# Shaping a nanobody against a Mut7-C RNase domain protein

The target is a Mut7-C RNase domain-containing protein from Flavobacteriaceae, and the sequence used here may be a single domain of it.

Target sequence: MASATLNRRLRKFSESLFSKYKRSNKLPSTIIGVEHHEIQAVDHSGKYPKDLCTKLETELLKIAPLGEKGIDNYVGCCCEVRASNQLILLRLSIPISDLKFTRAIRPRTGQTIKRCQNCKQVFG

Starting nanobody sequence: QVQLQESGGGLVQAGGSLRLSCAVSGIAVSLIVAYWYRQAPGKQRELVAIILPDGSTYYADSAKGRFTISRDNTKNTVYLQMDNLKPEDTAVYYCNAYHRYTTYWGQGTQVTVSS

Backbone model:
């Protein structure tokens, strides 16, 4: 289960997105938090990171090239990838299997969003 | 600039074999992730096989046990060996390369498997 502090951080992130995009149809569809011990990150769905760590890139490329359609979504564009990349860039030794996630949620409604098949392959 | 040229397609009887080649120019084949895709008429393009820079390989279920992806660093070429071919394998086969956030496509080579 994700920590209470990570869930609080994710709620604050949702509020900041509303402040940034409140009169726009460009609000990201999904957000998530990730943690490993004391370090945490939050992010939204969007374009794949241009600074993607090798560990994540290798696993994603087993599906399809970055930005191409994978099993059921575009490779590298999920909030899980973006948030995990932030965390692993802070500590490159973190195994992907040790990452602990919040639920993925829609910032507008709080609705839980199921992990896509690309990310199930990478993160479980 | 990086260019991919497929060859080796053709007409073959069911049960036969073909080897497709993808000649790579502009980058060493050992540095790319190489993919083979195929597209039959009226169908979406589908993944067939992958080879990573470290030499590890991955296959779609439809290809496992019959197709082998490989490369030759000296000739700078990626191969797809296709054995025990079936009419269902009839498609245009495409080579694709990924390197440092850029993808490159070949123009495809036709494989036709007659019954």
């Amino acid at each position: 289960m994700a920590s209470a502090t990570l869930n609080r951080r994710l709620r604050k992130f949702s509020e900041s997105l509303f402040s940034k995009y409140k009169r726009s149809n460009k609000l990201p569809s999904t957000i998530i938090g990730v943690e490993h011990h004391e370090i945490q990150a939050v992010d939204h769905s969007g374009k794949y990171p241009k600074d993607l760590c090798t560990k994540l890139e290798t696993e994603l490329l087993k599906i399809a090239p970055l930005g191409e359609k994978g099993i059921d979504n575009y490779v590298g564009c999920c909030c899980e990838v973006r948030a995990s990349n932030q965390l692993i860039l802070l500590r490159l030794s973190i195994p992907i299997s040790d990452l602990k996630f919040t639920r993925a949620i829609r910032p507008r409604t709080g609705q839980t969003i199921k992990r896509c098949q690309n990310c199930k392959q990478v993160f479980g | 600039q990086v260019q991919l040229q497929e060859s080796g397609g053709g007409l073959v009887q069911a049960g036969g074999s073909l080897r497709l080649s993808c000649a790579v120019s502009g980058i060493a084949v050992s540095l790319i992730v190489a993919y083979w895709y195929r597209q039959a008429p009226g169908k979406q393009r589908e993944l067939v096989a992958i080879i990573l820079p470290d030499g590890s390989t991955y296959y779609a279920d439809s290809a496992k046990g019959r197709f082998t992806i490989s490369r030759d660093n000296t000739k700078n070429t990626v191969y797809l060996q296709m054995d025990n071919l079936k009419p269902e394998d009839t498609a245009v086969y495409y080579c694709n390369a990924y390197h440092r956030y850029t993808t490159y496509w070949g123009q495809g080579t036709q494989v036709t498997v007659s019954s």

Residues are numbered sequentially along each chain, not by an antibody scheme. The site on the target combines a helical stretch (E57, T58, L61, K62, I63) with loop residues before it (Y48, P49, K50, L52) and after it (A64, P65, L66, E68). The nanobody's CDR1 and CDR2 meet the helix, CDR1 also reaches the following loop, and CDR3 touches the helix and both loops.

Every structure here is modelled, and every verdict on binding is a prediction drawn from those models, not a measurement. Each candidate is built from the best design so far, called the reference, and compared with it.

## Y35F and I50F

The binder's Y35, in CDR1, hydrogen-bonds to the backbone of target L61 and rests against A64 and P65. Its I50, in CDR2, lies against target K62. Turning both into phenylalanine is predicted to diminish binding sharply, so the starting design remains the reference.

No reliable complex emerges. The missing hydroxyl at 35 or the extra bulk at 50 could be responsible, and this candidate cannot separate them.

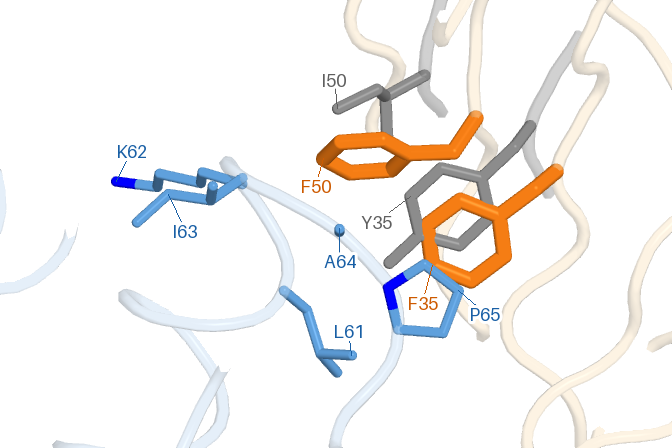
Y35F and I50F beside target L61 to P65, with old side chains in gray, new ones in orange and target residues in blue. In every panel, a dashed line is a polar contact in that particular model; the text follows the consensus of the predictions, so the two can differ.

## N96L

N96, at the base of the binder's CDR3, only grazes target P65. Leucine here is predicted to boost binding, and the candidate becomes the reference.

L96 also just grazes P65, so the contacts do not explain the gain. A nonpolar side chain may simply be more comfortable beside a proline ring than an amide is.

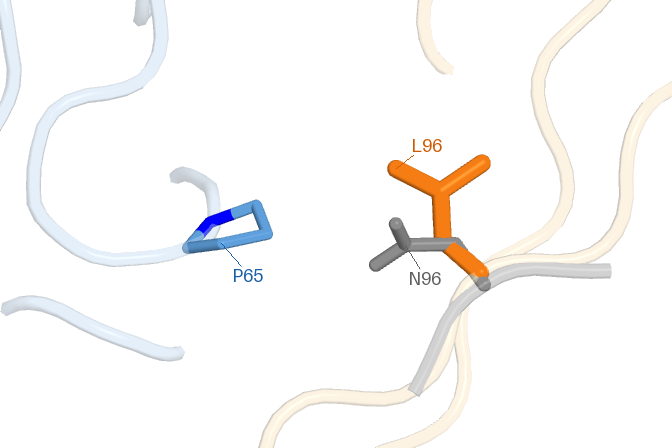
N96L next to target P65.

## Y98I

The binder's Y98, in CDR3, hydrogen-bonds to target E57 and lies against E57, L61, P65 and L66. With isoleucine in its place, predicted binding falls steeply, and the change is dropped.

The nanobody can no longer be placed with confidence. A short, branched side chain probably cannot span helix and loop as tyrosine does, and it offers E57 no hydrogen bond.

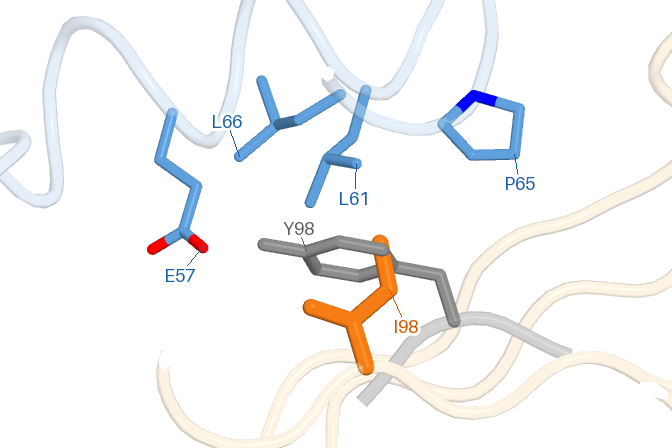
Y98I among target E57, L61, P65 and L66.

## V33M and Y58F

This candidate lengthens CDR1's V33, which touches target L61, and removes the hydroxyl from CDR2's Y58, which leans on target K62. The pair is predicted to diminish binding greatly, and the reference stands.

There is no trustworthy bound structure to inspect. Methionine might crowd L61, but either change could be at fault.

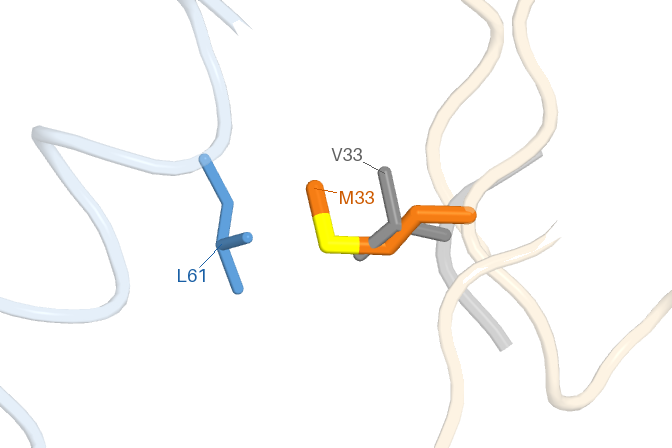
V33M beside target L61.

## L52M and P53R

In the binder's CDR2, L52 contacts target K62, while P53 has no steady partner. Methionine and arginine at these positions are predicted to boost binding, and both are carried forward.

M52 now lies across target T58, L61 and K62, and R53 brushes E57 and L61, although binder V33 loses its contact with L61. Flexible methionine plausibly follows the helix surface better. Arginine may also help, by bringing positive charge near E57 or by freeing the loop from proline's constraint.

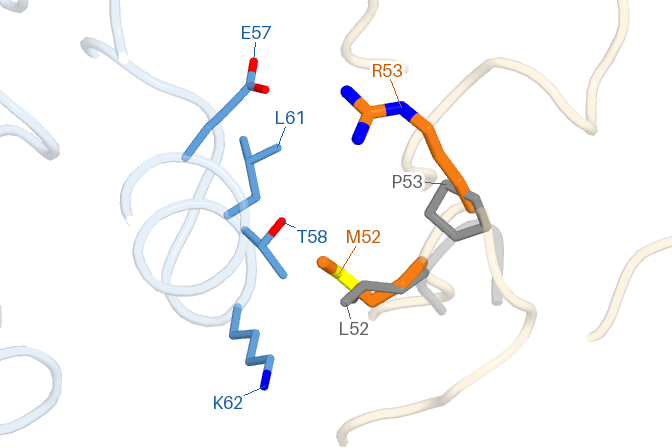
L52M and P53R against target E57, T58, L61 and K62.

## T103S

The binder's T103, in CDR3, sits against target P65. Trimming it to serine leaves predicted binding about the same, so the reference keeps threonine.

S103 makes only glancing contact with P65, while binder L96 now settles against that proline. One contact may compensate for the other.

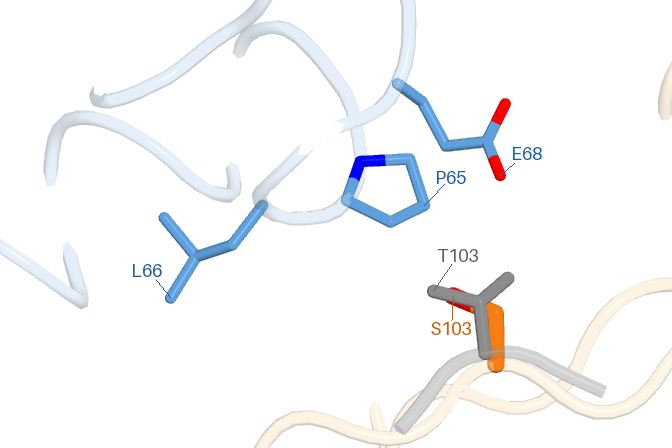
T103S near target P65, L66 and E68.

## Y35F and R53F

Phenylalanine replaces both the binder's Y35, with its hydrogen bond to the target L61 backbone, and its R53, which skims E57 and L61. The result is a large predicted loss of binding, and neither change is kept.

No dependable pose is found. Both candidates containing Y35F have now fared badly, which casts suspicion on the lost hydroxyl, though each carries a second change.

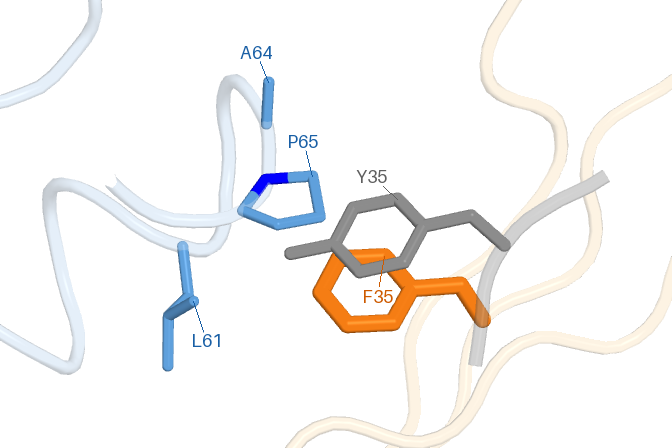
Y35F beside target L61, A64 and P65.

## Y98K

Lysine takes the place of the binder's Y98, which bonds to target E57 and covers L61, P65 and L66. This is predicted to diminish binding severely, leaving the reference as it is.

Although lysine could in principle pair with E57, the model yields no convincing complex. A complementary charge apparently cannot replace the broad face of a ring.

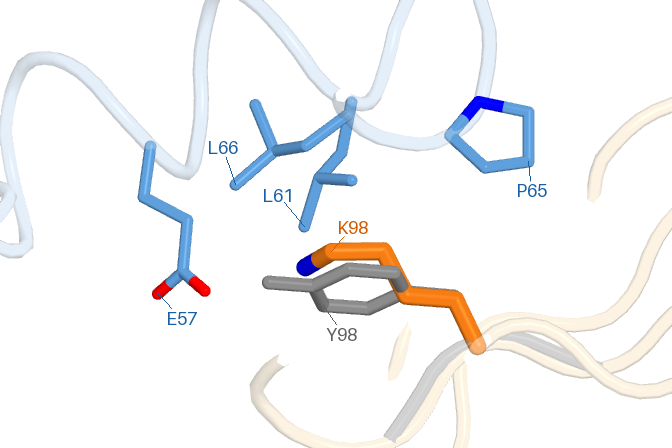
Y98K laid onto the earlier design's pose, with target E57, L61, P65 and L66.

## Y101M and T103S

The binder's Y101, in CDR3, lies against target Y48, K50 and L66. It hydrogen-bonds to the backbone of target L52, and its own backbone bonds to Y48. Here it becomes methionine, while T103, resting on target P65, becomes serine. Together the changes are predicted to boost binding, giving a new reference.

M101 keeps the contacts with Y48, K50 and L66 without those hydrogen bonds. S103 eases away from P65 as binder L96 closes in. Since T103S alone makes little difference, methionine is the likelier contributor, perhaps because this patch mainly rewards nonpolar fit. The two changes could also cooperate.

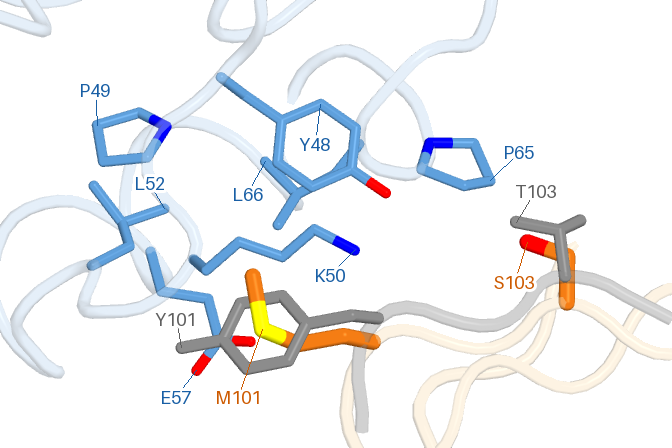
Y101M and T103S with target Y48, K50, L52, P65 and L66.

## L96W and M101D

Within CDR3, tryptophan replaces L96, which sits on target P65, and aspartate replaces M101, which covers target Y48, K50 and L66. Predicted binding drops far below that of the reference, which is retained.

W96 reaches P65 and E68, but D101 keeps only a faint touch on Y48. Binder Y98 loses its hold on E57, and M52 leaves K62. A new salt bridge from binder R53 to E57 and a hydrogen bond from S103 to E68 do not make up the difference. Aspartate is probably too short and polar for its patch, and tryptophan may also shift the interface.

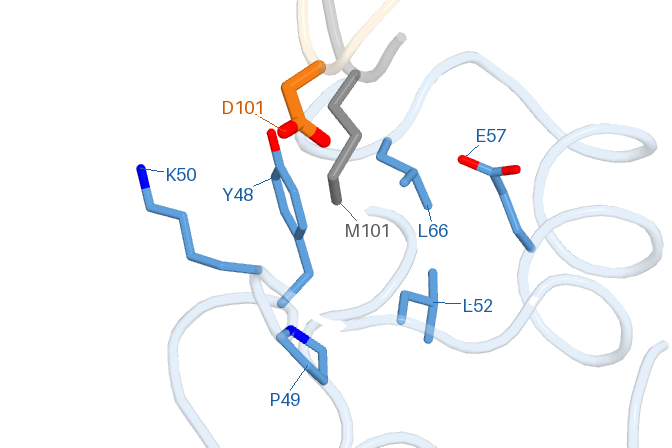
M101D near target Y48, K50, L52 and L66.

## Y35D and S103L

The binder's Y35, bonded to the target L61 backbone, becomes aspartate, and S103, at the edge of target P65, becomes leucine. This combination is predicted to diminish binding heavily and is set aside.

The bound arrangement is uncertain. Aspartate lacks the ring and, when charged, cannot donate a hydrogen bond, so it seems a poor substitute. Leucine's share is unknown.

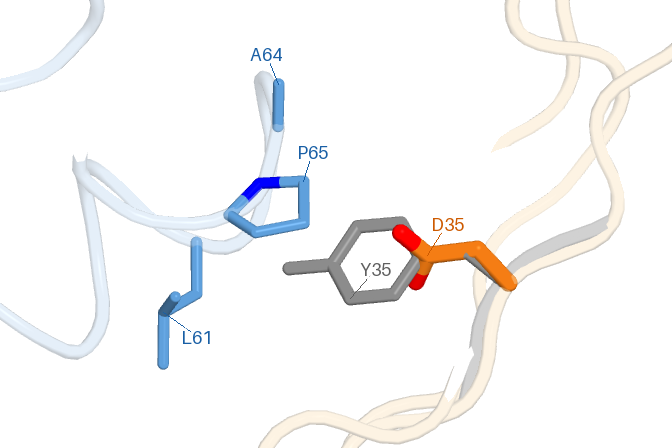
Y35D overlaid on the earlier design's pose, near target L61, A64 and P65.

## I50D and R53L

In CDR2, I50 rests on target K62 and R53 lightly touches target L61. Changing them to aspartate and leucine brings a steep fall in predicted binding, so the reference holds.

No credible pose remains. An acid near lysine may look attractive, but I50 probably meets the hydrocarbon stem of K62, where burying a charge would be costly. Losing the arginine may matter too.

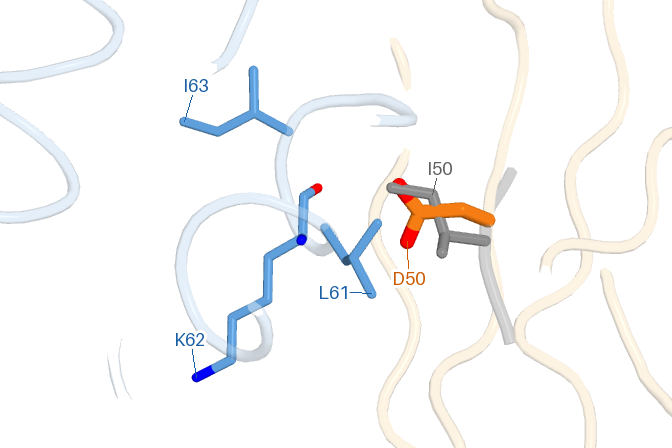
I50D beside target L61, K62 and I63.

## Y35V and R53S

Two binder side chains shrink: Y35, which engages target L61, A64 and P65, and R53, which brushes L61. Valine and serine are predicted to diminish binding strongly, and both are discarded.

The model does not settle on a complex. Valine presumably cannot reach the target backbone or bond to it as tyrosine does, although its effect is mixed with that of R53S.

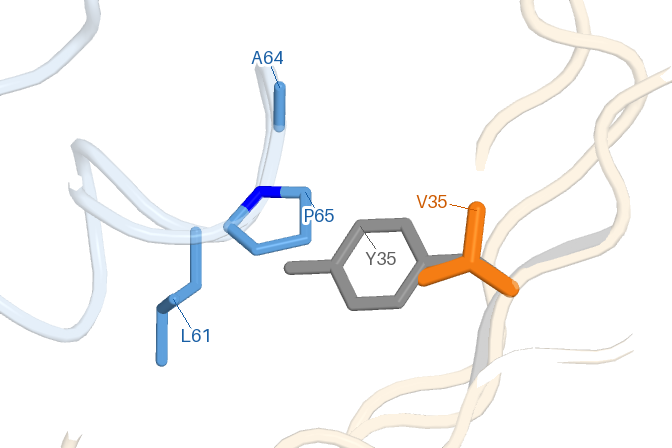
Y35V placed on the earlier design's pose, with target L61, A64 and P65.

## Y98R

Arginine, which has a flat, hydrogen-bonding tip, replaces the binder's Y98 between target E57, L61, P65 and L66. Binding is predicted to be much weaker, and tyrosine stays.

Again the nanobody has no reliable placement. Isoleucine, lysine and arginine all lose here, suggesting that the position needs an aromatic surface, perhaps together with the hydroxyl that reaches E57.

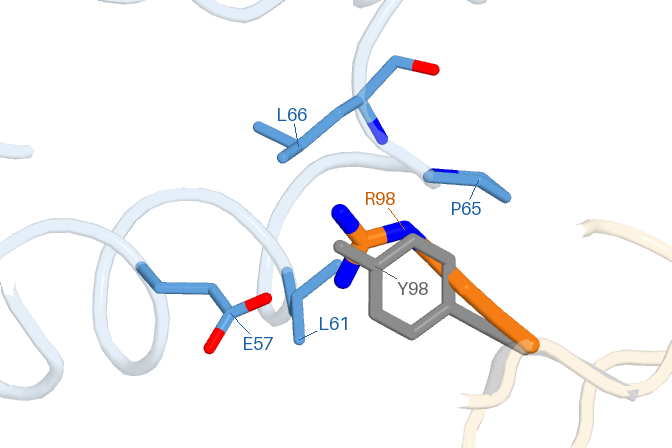
Y98R superimposed on the earlier design's pose, among target E57, L61, P65 and L66.

## S103Y

The binder's S103 scarcely reaches target P65. Enlarging it to tyrosine is predicted to diminish binding by a wide margin, so serine is kept.

Y103 lies against P65 and E68 and hydrogen-bonds to E68, while binder M101 gains contact with target L52. These added contacts do not explain the loss. Strain, or the cost of stripping water from E68, is a possibility.

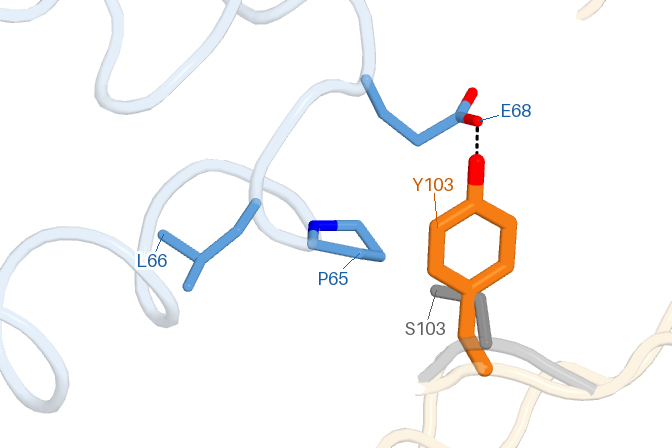
S103Y next to target P65, L66 and E68.

## Y35F

This time the only change is removal of the hydroxyl from binder Y35, the residue that bonds to the target L61 backbone and touches A64 and P65. That is predicted to diminish binding sharply, and the reference is unchanged.

F35 still lies against L61 and P65, but the hydrogen bond and the A64 contact are gone. Elsewhere, binder V33 meets L61, R53 forms a salt bridge with E57, and M101 touches target L52, all without rescuing the candidate. The comparison isolates the hydroxyl, whose backbone bond most likely anchors CDR1 at the end of the helix.

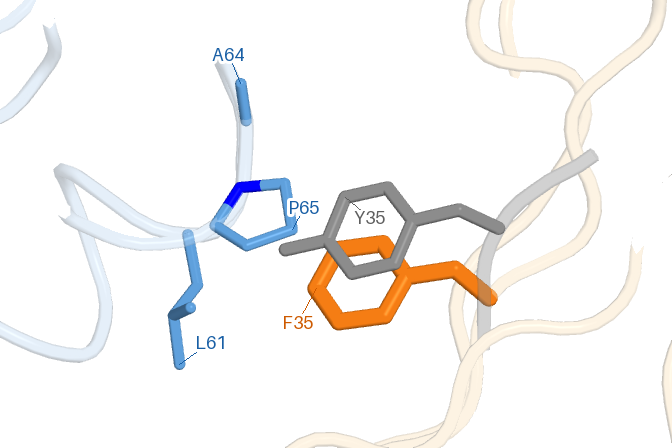
Y35F with target L61, A64 and P65.

## Y58F

The same hydroxyl is now removed from the binder's Y58, which lies along target K62. Predicted binding is essentially unchanged, and the reference keeps tyrosine.

F58 preserves the contact, so the ring seems to do the work here. This also points to V33M as the likelier cause of the earlier paired loss, although that candidate came from a different reference.

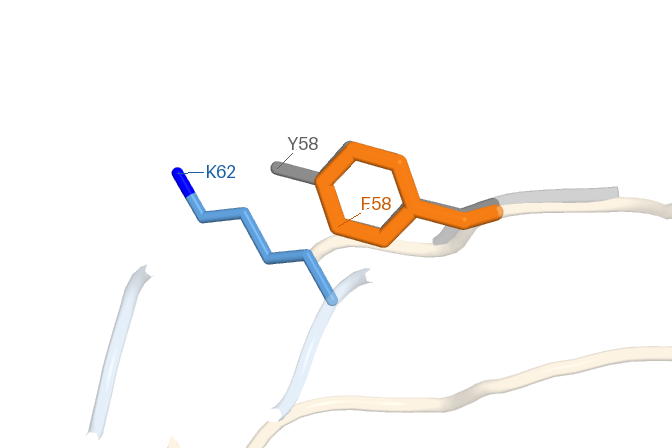
Y58F against target K62.

## I50M and Y58Q

The binder's I50 and Y58 both press against target K62. Swapping them for methionine and glutamine is predicted to diminish binding greatly, and neither is adopted.

M50 maintains contact with K62, whereas Q58 only skims target K62 and Q121. Loss of the ring is a plausible cause, given that phenylalanine is tolerated at 58, but I50M is not tested alone.

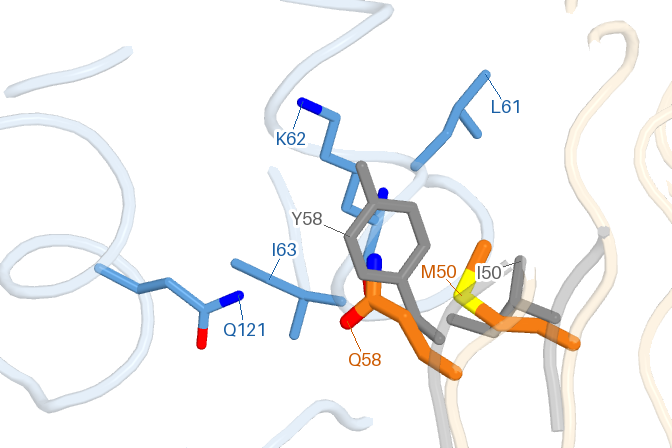
I50M and Y58Q near target L61, K62, I63 and Q121.

## The final design

The best design is the reference established by Y101M and T103S, which also carries N96L, L52M and P53R. It is predicted to bind far better than the starting nanobody, and its interface is modelled with confidence.

Final sequence: QVQLQESGGGLVQAGGSLRLSCAVSGIAVSLIVAYWYRQAPGKQRELVAIIMRDGSTYYADSAKGRFTISRDNTKNTVYLQMDNLKPEDTAVYYCLAYHRMTSYWGQGTQVTVSS

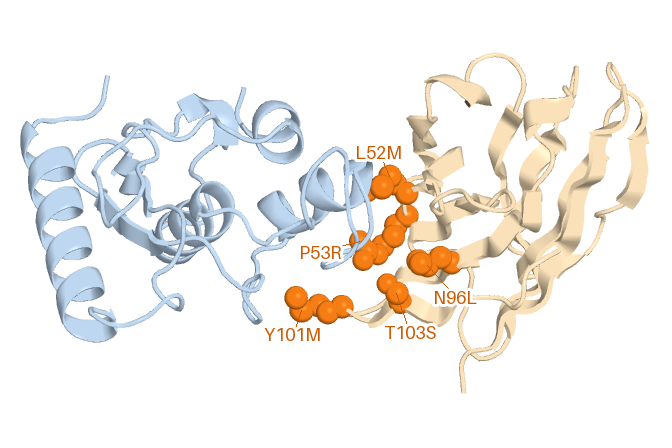
The whole final complex, with the target in pale blue, the binder in pale orange and side chains that differ from the start as orange spheres.

## What this target wants from a binder

The predictions favor two tyrosine anchors on the binder. Y35 needs its hydroxyl, which bonds to the target L61 backbone, and Y98 bonds to target E57 while covering L61, P65 and L66.

Around them, the models prefer nonpolar side chains. Binder I50, M52 and an aromatic ring at 58 gather around target K62, with M52 extending to T58 and L61. In CDR3, leucine at 96 suits target P65, and methionine at 101 suits target Y48, K50 and L66. Position 103 does best small, as serine or threonine. R53 accompanies a predicted gain, but its own contribution is unresolved.

The predictions argue against replacing either anchor or putting a large ring at 103. Less directly, paired changes warn against acids at 50 and 101, extra bulk at 33 and 96, and loss of the ring at 58. Extra contacts with target E57 or E68 do not by themselves signal better predicted binding.